# Reading a nanobody's interface with a Lysobacter tautomerase family protein

A lone phenylalanine stands out among the small and aliphatic side chains of a target helix, with strand and loop residues nearby. This site belongs to a tautomerase family protein from Lysobacter, and our binder is a nanobody. All structures and binding effects here are computed, not measured.

Target sequence: MAILTIDMRSGRTNEQKRRFAAAILDAVNRATGEPRENVHLIIHENPGINLVENGQHLPEIAKPVHEQ

Starting nanobody: QVQLVETGGGLVQAGGSLRLSCAASGRTDRILLMAWFRQAPGTEREFVALIFRDGVRAYADSVKGRFVISRDNDKNMAYLQMNSLKSEDTAIYYCGAEADDSEDPDEPPKYYFYWGQGTQVTVSS

Modelled complex:
Amino acid sequence: MAILTIDMRSGRTNEQKRRFAAAILDAVNRATGEPRENVHLIIHENPGINLVENGQHLPEIAKPVHEQ
Amino acid sequence: QVQLVETGGGLVQAGGSLRLSCAASGRTDRILLMAWFRQAPGTEREFVALIFRDGVRAYADSVKGRFVISRDNDKNMAYLQMNSLKSEDTAIYYCGAEADDSEDPDEPPKYYFYWGQGTQVTVSS
């Protein structure tokens, strides 16, 4: 039983998150043969302001639609 | 085809740090993600961390908070910063990459997982 944490900035859609999770499960399965049901994923989201890398807060995810 | 070369392994005291690097070459334009796995003698290869091209990251629970994966997309590099190392982190660390190897744009993607040769990390107490 493997537990994996996915770290991403907030602002992605539910469908985008489903696709990331599926890709990770597929990659682990393809790489090791570990059955998908033996891998548990936890998604941790944080707004960009909560994340500091190289001394800088990360930007928020830009929305592509005009309601920007 | 993707070729991967790891560097940065070595001997370090418990509590210390190491930074691993992985250089990808070949057909790198179709790489979906780069990853690190590790294997200690007598065990199965286990997932450590991965990173997508856009920076989404995943970590095994056993390394979360101690290891940081990053990448440089322009150089096709992935890095693993390993901090607060413990003796149980001793293993051969393998860089991996998953890439679409299909030749026909009308076909569904065919993802293959490519491996480097590994780099030894030894943590002494």

Numbering runs sequentially along each chain, not by an antibody scheme. At the start, the binder's CDR2 loop pairs backbones with the target's strand at T5 and D7 and covers its helix around F20. CDR3 and framework residues meet that helix farther along, around R30 and A31. Each mutant is made from the running best, initially this starting design.

## G55→E

Q: Would you expect G55→E to destabilise the complex?

A: No, the complex is predicted to be greatly stabilised. In CDR2, G55 has no steady contact. Glutamate forms salt bridges with the target's R9 and R12, hydrogen-bonds to the R9 backbone, and rests against R9 and L58. An acid plausibly suits this arginine-rich spot. Elsewhere, binder K64 gains a salt bridge to target D7, while binder D54 leaves target F20. This mutant becomes the running best.

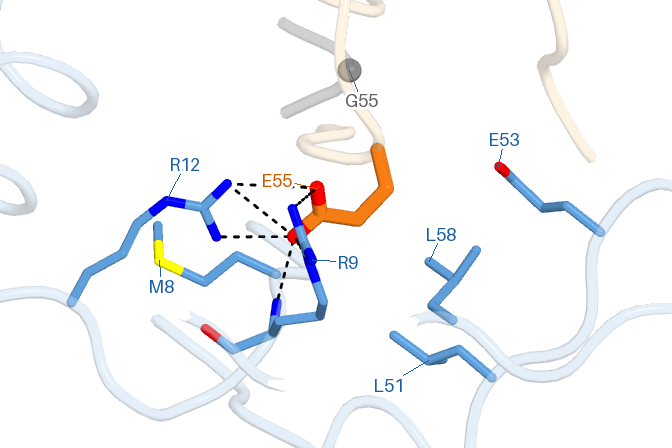
G55→E near target R9, R12 and L58, with the old side chain gray, the new one orange and target residues blue. Here and below, any dashes link polar atoms that lie close in one sampled model; the discussion ignores those that don't recur across predictions.

## L50→R

Q: Is L50→R deleterious to binding?

A: Yes, it is predicted to be severely deleterious. L50 in CDR2 lies against the target's I24, whereas the arginine mutant cannot be placed reliably on the target. A long, charged side chain probably fits this greasy surface badly. We keep leucine.

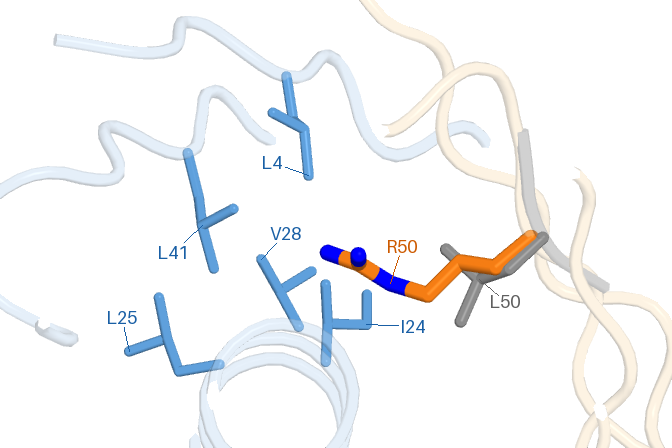
L50→R, laid onto the earlier design's pose, near target L4, I24 and V28.

## L33→I + L50→I

Q: Does L33→I + L50→I bind less or more avidly than the running best?

A: Less avidly, in the prediction. Position 50 still meets target I24, but position 33 in CDR1 now only grazes target A27, and binder E98 loses its hold on that alanine too. Isoleucine branches closer to the backbone, so shape may matter as well as hydrophobicity. We cannot blame either edit alone, and both are dropped.

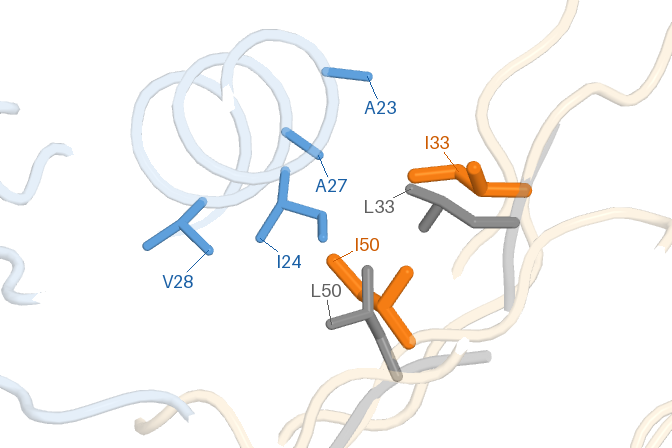
L33→I + L50→I near target A23, I24, A27 and V28.

## F52→T + Y59→R

Q: Is the effect of F52→T + Y59→R on affinity positive, negative or null?

A: Strongly negative, as modelled. Both sit in CDR2. F52 covers the target's F20, A23 and I24, while threonine makes no lasting contact. R59 keeps the backbone hydrogen bond to target T5, leans on that residue and adds a salt bridge to target D7. Meanwhile, binder E55 loosens its grip on target R9 and nears the like-charged target E53. Losing the ring may outweigh the new charge pair, though the edits are not separated. Neither is kept.

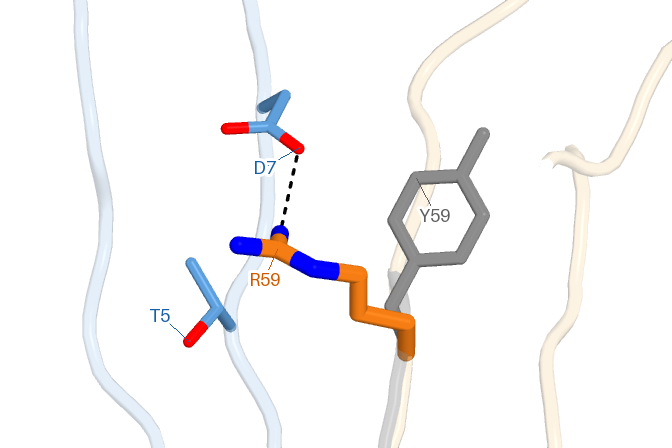
Y59→R near target T5 and D7.

## D54→Q

Q: Does binding rise after D54→Q?

A: No, predicted binding falls sharply. D54 in CDR2 forms a salt bridge with target R12, but glutamine finds no steady partner. Binder F52 also loses target I24, and binder E55 loses target L58, so the longer side chain may unsettle the loop. The running best stands.

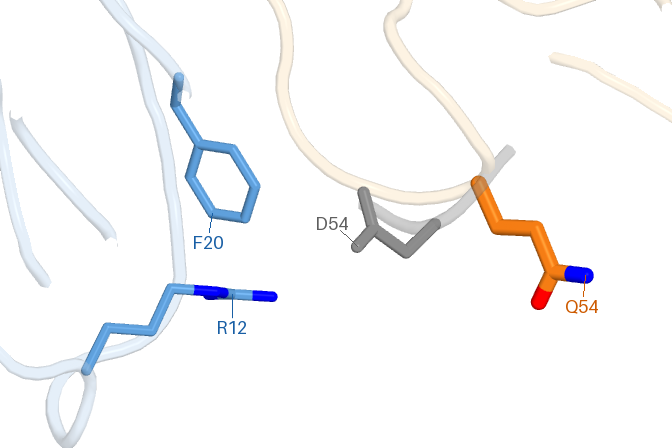
D54→Q near target R12 and F20.

## R57→N

Q: Can R57→N be regarded as beneficial for engaging the target?

A: No, it is predicted to be highly detrimental. R57 in CDR2 pairs its backbone with target D7 and its charge with target E53. With asparagine, no dependable binding arrangement emerges. The shorter, neutral side chain cannot make that salt bridge and may also favor strand pairing less. Arginine stays.

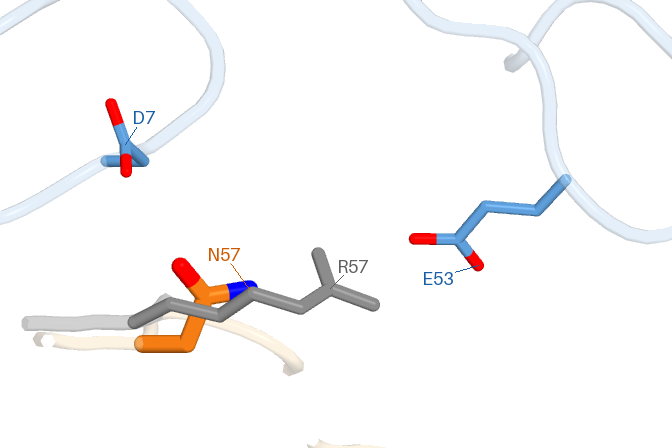
R57→N near target D7 and E53.

## D54→T

Q: Would you expect D54→T to destabilise the complex?

A: No, the complex is likely stabilised. Threonine gives up the salt bridge and merely brushes the target's R12 and F20, so contacts do not explain the gain. Given the glutamine result, compactness may matter more here than charge. This mutant becomes the running best.

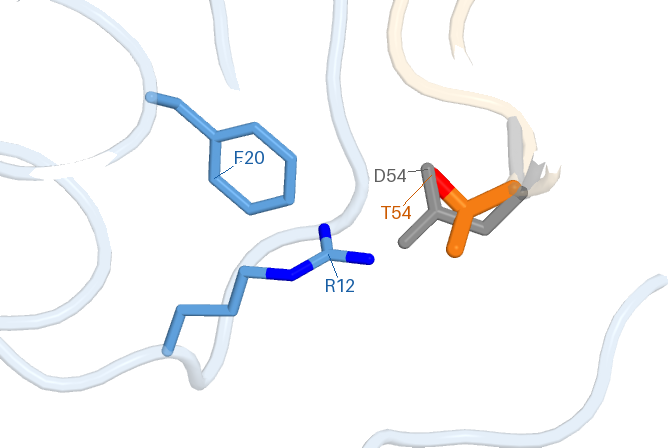
D54→T near target R12 and F20.

## E98→D + Y112→K

Q: Is E98→D + Y112→K deleterious to binding?

A: No, it is predicted to be advantageous. In CDR3, the shorter acid at 98 still touches target A27 and forms a salt bridge with target R30. Position 112 only skims R30, before and after. Binder Y111 now settles against R30, while binder F47 loses target V28. CDR3 may fit the helix better, but neither edit can claim the credit alone. Both enter the running best.

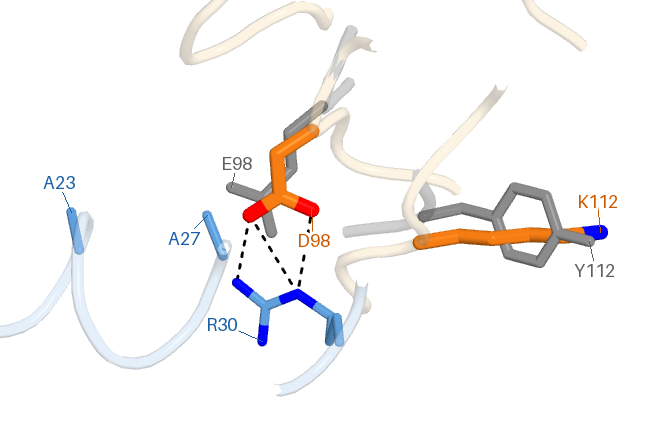
E98→D + Y112→K near target A23, A27 and R30.

## V56→P + R57→I

Q: Does V56→P + R57→I bind less or more avidly than the running best?

A: Less avidly, by computation. Proline retains valine's contacts with the target's M8 and F20. Isoleucine keeps the backbone bond to target D7 but forfeits the salt bridge to target E53, and binder E55 loses target L58. The missing charge fits the asparagine result, although proline could contribute. Both edits are dropped.

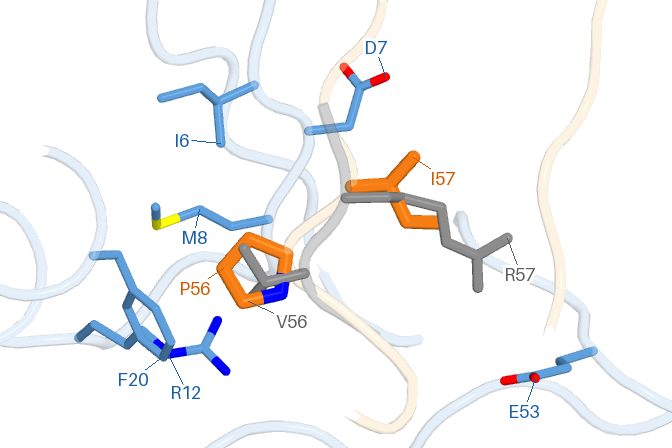
V56→P + R57→I near target D7, M8, F20 and E53.

## Y59→G

Q: Is the effect of Y59→G on affinity positive, negative or null?

A: Negative, as predicted. The backbone bond to target T5 survives, yet binder E55 loses its hydrogen bond to target R9 and its packing against R9 and L58. Glycine's flexibility may loosen the paired strand and the loop before it. We keep tyrosine.

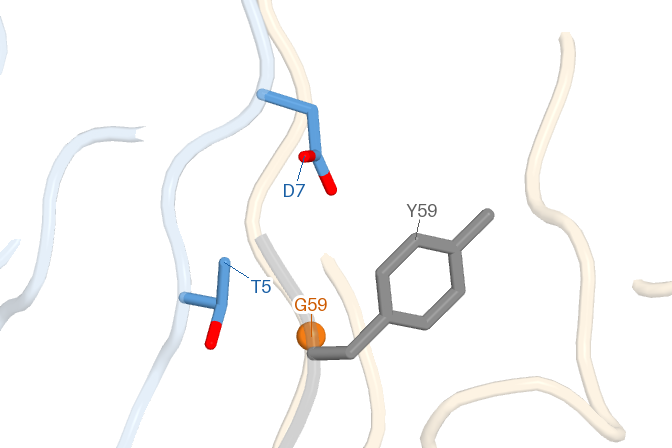
Y59→G near target T5 and D7.

## F52→Y

Q: Does binding rise after F52→Y?

A: No, modelled binding falls steeply. The ring still covers the target's F20, A23 and I24, but binder E55 again loses its hydrogen bond and packing around target R9 and L58. The added hydroxyl may sit poorly on this hydrophobic patch and shift the loop. Phenylalanine stays.

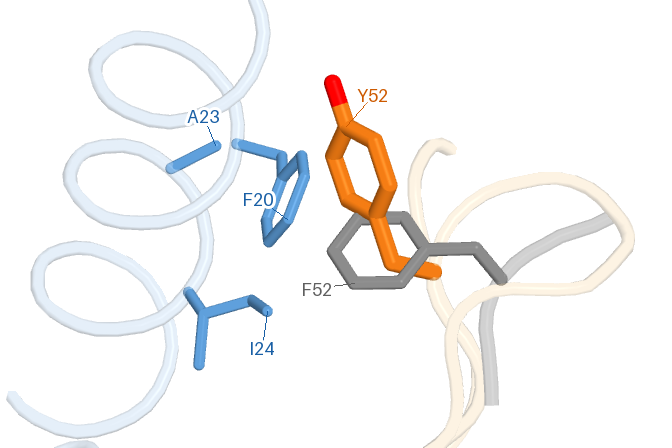
F52→Y near target F20, A23 and I24.

## D98→N

Q: Can D98→N be regarded as beneficial for engaging the target?

A: No, it is predicted to be detrimental. Asparagine still touches target A27 but loses the salt bridge to target R30. Binder F47 regains target V28, evidently without compensating. Because the two side chains are similar in size, the comparison points to charge. We keep aspartate.

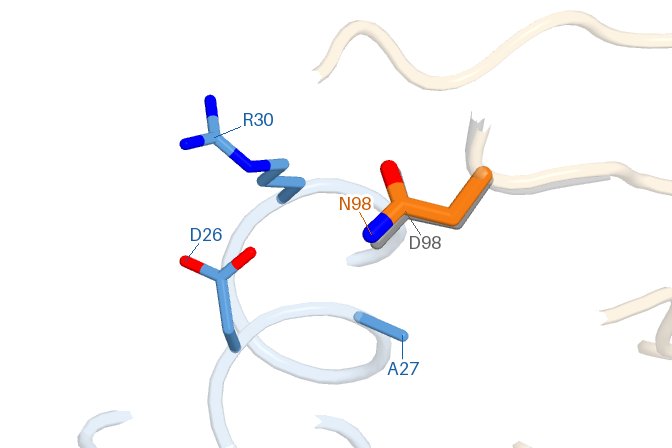
D98→N near target D26, A27 and R30.

## E55→G

Q: Would you expect E55→G to destabilise the complex?

A: Yes, the complex is likely destabilised. Glycine surrenders the contacts with the target's R9, R12 and L58 and only grazes its D7. The reversal suggests that glutamate still matters after the intervening edits, and E55 stays.

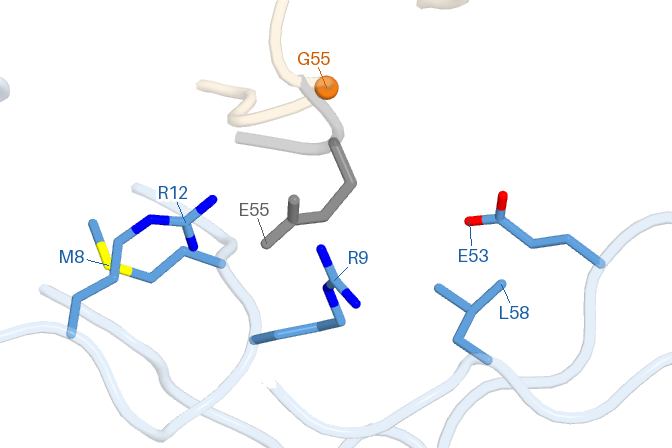
E55→G near target R9, R12 and L58.

## F113→Y

Q: Is F113→Y deleterious to binding?

A: Yes, it is predicted to be deleterious. F113 in CDR3 lies against the target's R30 and A31. Tyrosine keeps those contacts and adds target A27, while binder F47 regains target V28. The contacts do not explain the decline, though partly burying a hydroxyl could. The running best is unchanged.

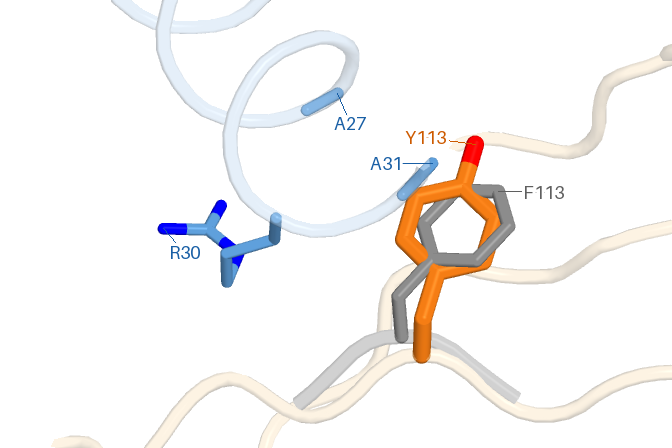
F113→Y near target A27, R30 and A31.

## L32→V + Y111→H

Q: Does L32→V + Y111→H bind less or more avidly than the running best?

A: About equally avidly, in the prediction. Position 32 in CDR1 loses a faint contact with target A23, and histidine at 111 rests on target R30 as tyrosine does. Both positions seem tolerant, unless their effects cancel. Neither edit is adopted.

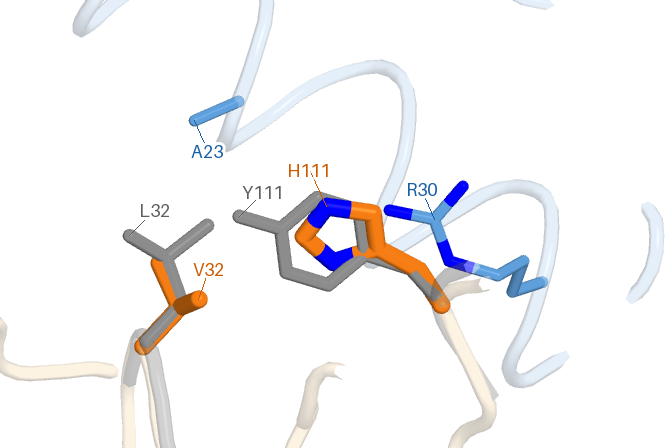
L32→V + Y111→H near target A23 and R30.

## K112→I

Q: Is the effect of K112→I on affinity positive, negative or null?

A: Essentially null, as modelled. Either side chain only brushes target R30, so lysine's charge appears unimportant here. The running best keeps K112.

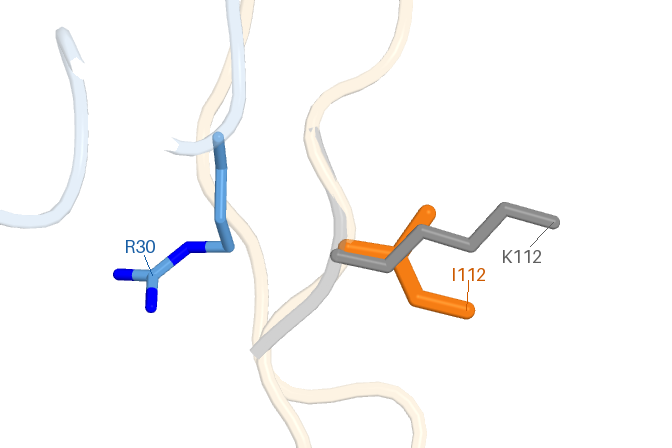
K112→I near target R30.

## What this target wants

The best design overall carries D54→T + G55→E + E98→D + Y112→K. It is predicted to bind far better than the start, with a confidently modelled interface.

Final nanobody: QVQLVETGGGLVQAGGSLRLSCAASGRTDRILLMAWFRQAPGTEREFVALIFRTEVRAYADSVKGRFVISRDNDKNMAYLQMNSLKSEDTAIYYCGADADDSEDPDEPPKYKFYWGQGTQVTVSS

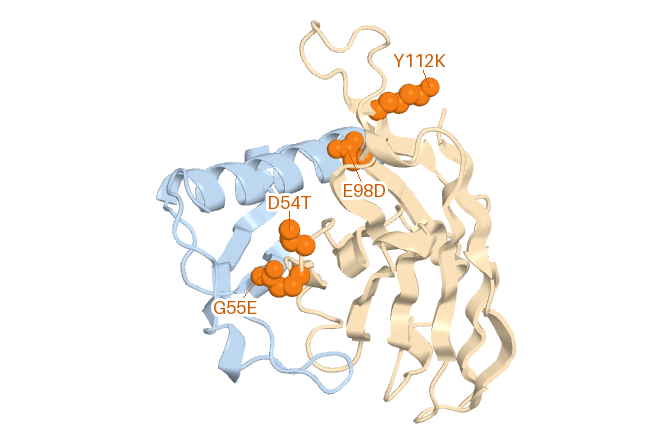
The final complex, with the target pale blue, the binder pale orange and side chains that differ from the start as orange spheres.

The predictions favor complementary charges at specific binder positions: glutamate at 55 for the target's R9 and R12, arginine at 57 for its E53, and an acid at 98 for its R30. At binder position 54 they prefer compact threonine, even at the cost of a salt bridge.

Along the target's helix, they favor the binder's hydrophobic L33, L50, F52 and F113, with framework F37 and W115 covering target A31 throughout the starting and final models. Along the target's strand, backbone pairing through binder positions 57, 59 and 61 holds in both, and tyrosine is preferred to glycine at 59. Binder position 112, and perhaps 32 and 111, allows more freedom.

The predictions argue against arginine at binder position 50, glutamine at 54, glycine at 55 or 59, and neutral side chains at 57 or 98. They also disfavor adding a hydroxyl to either phenylalanine at 52 or 113, even though the rings keep their contacts.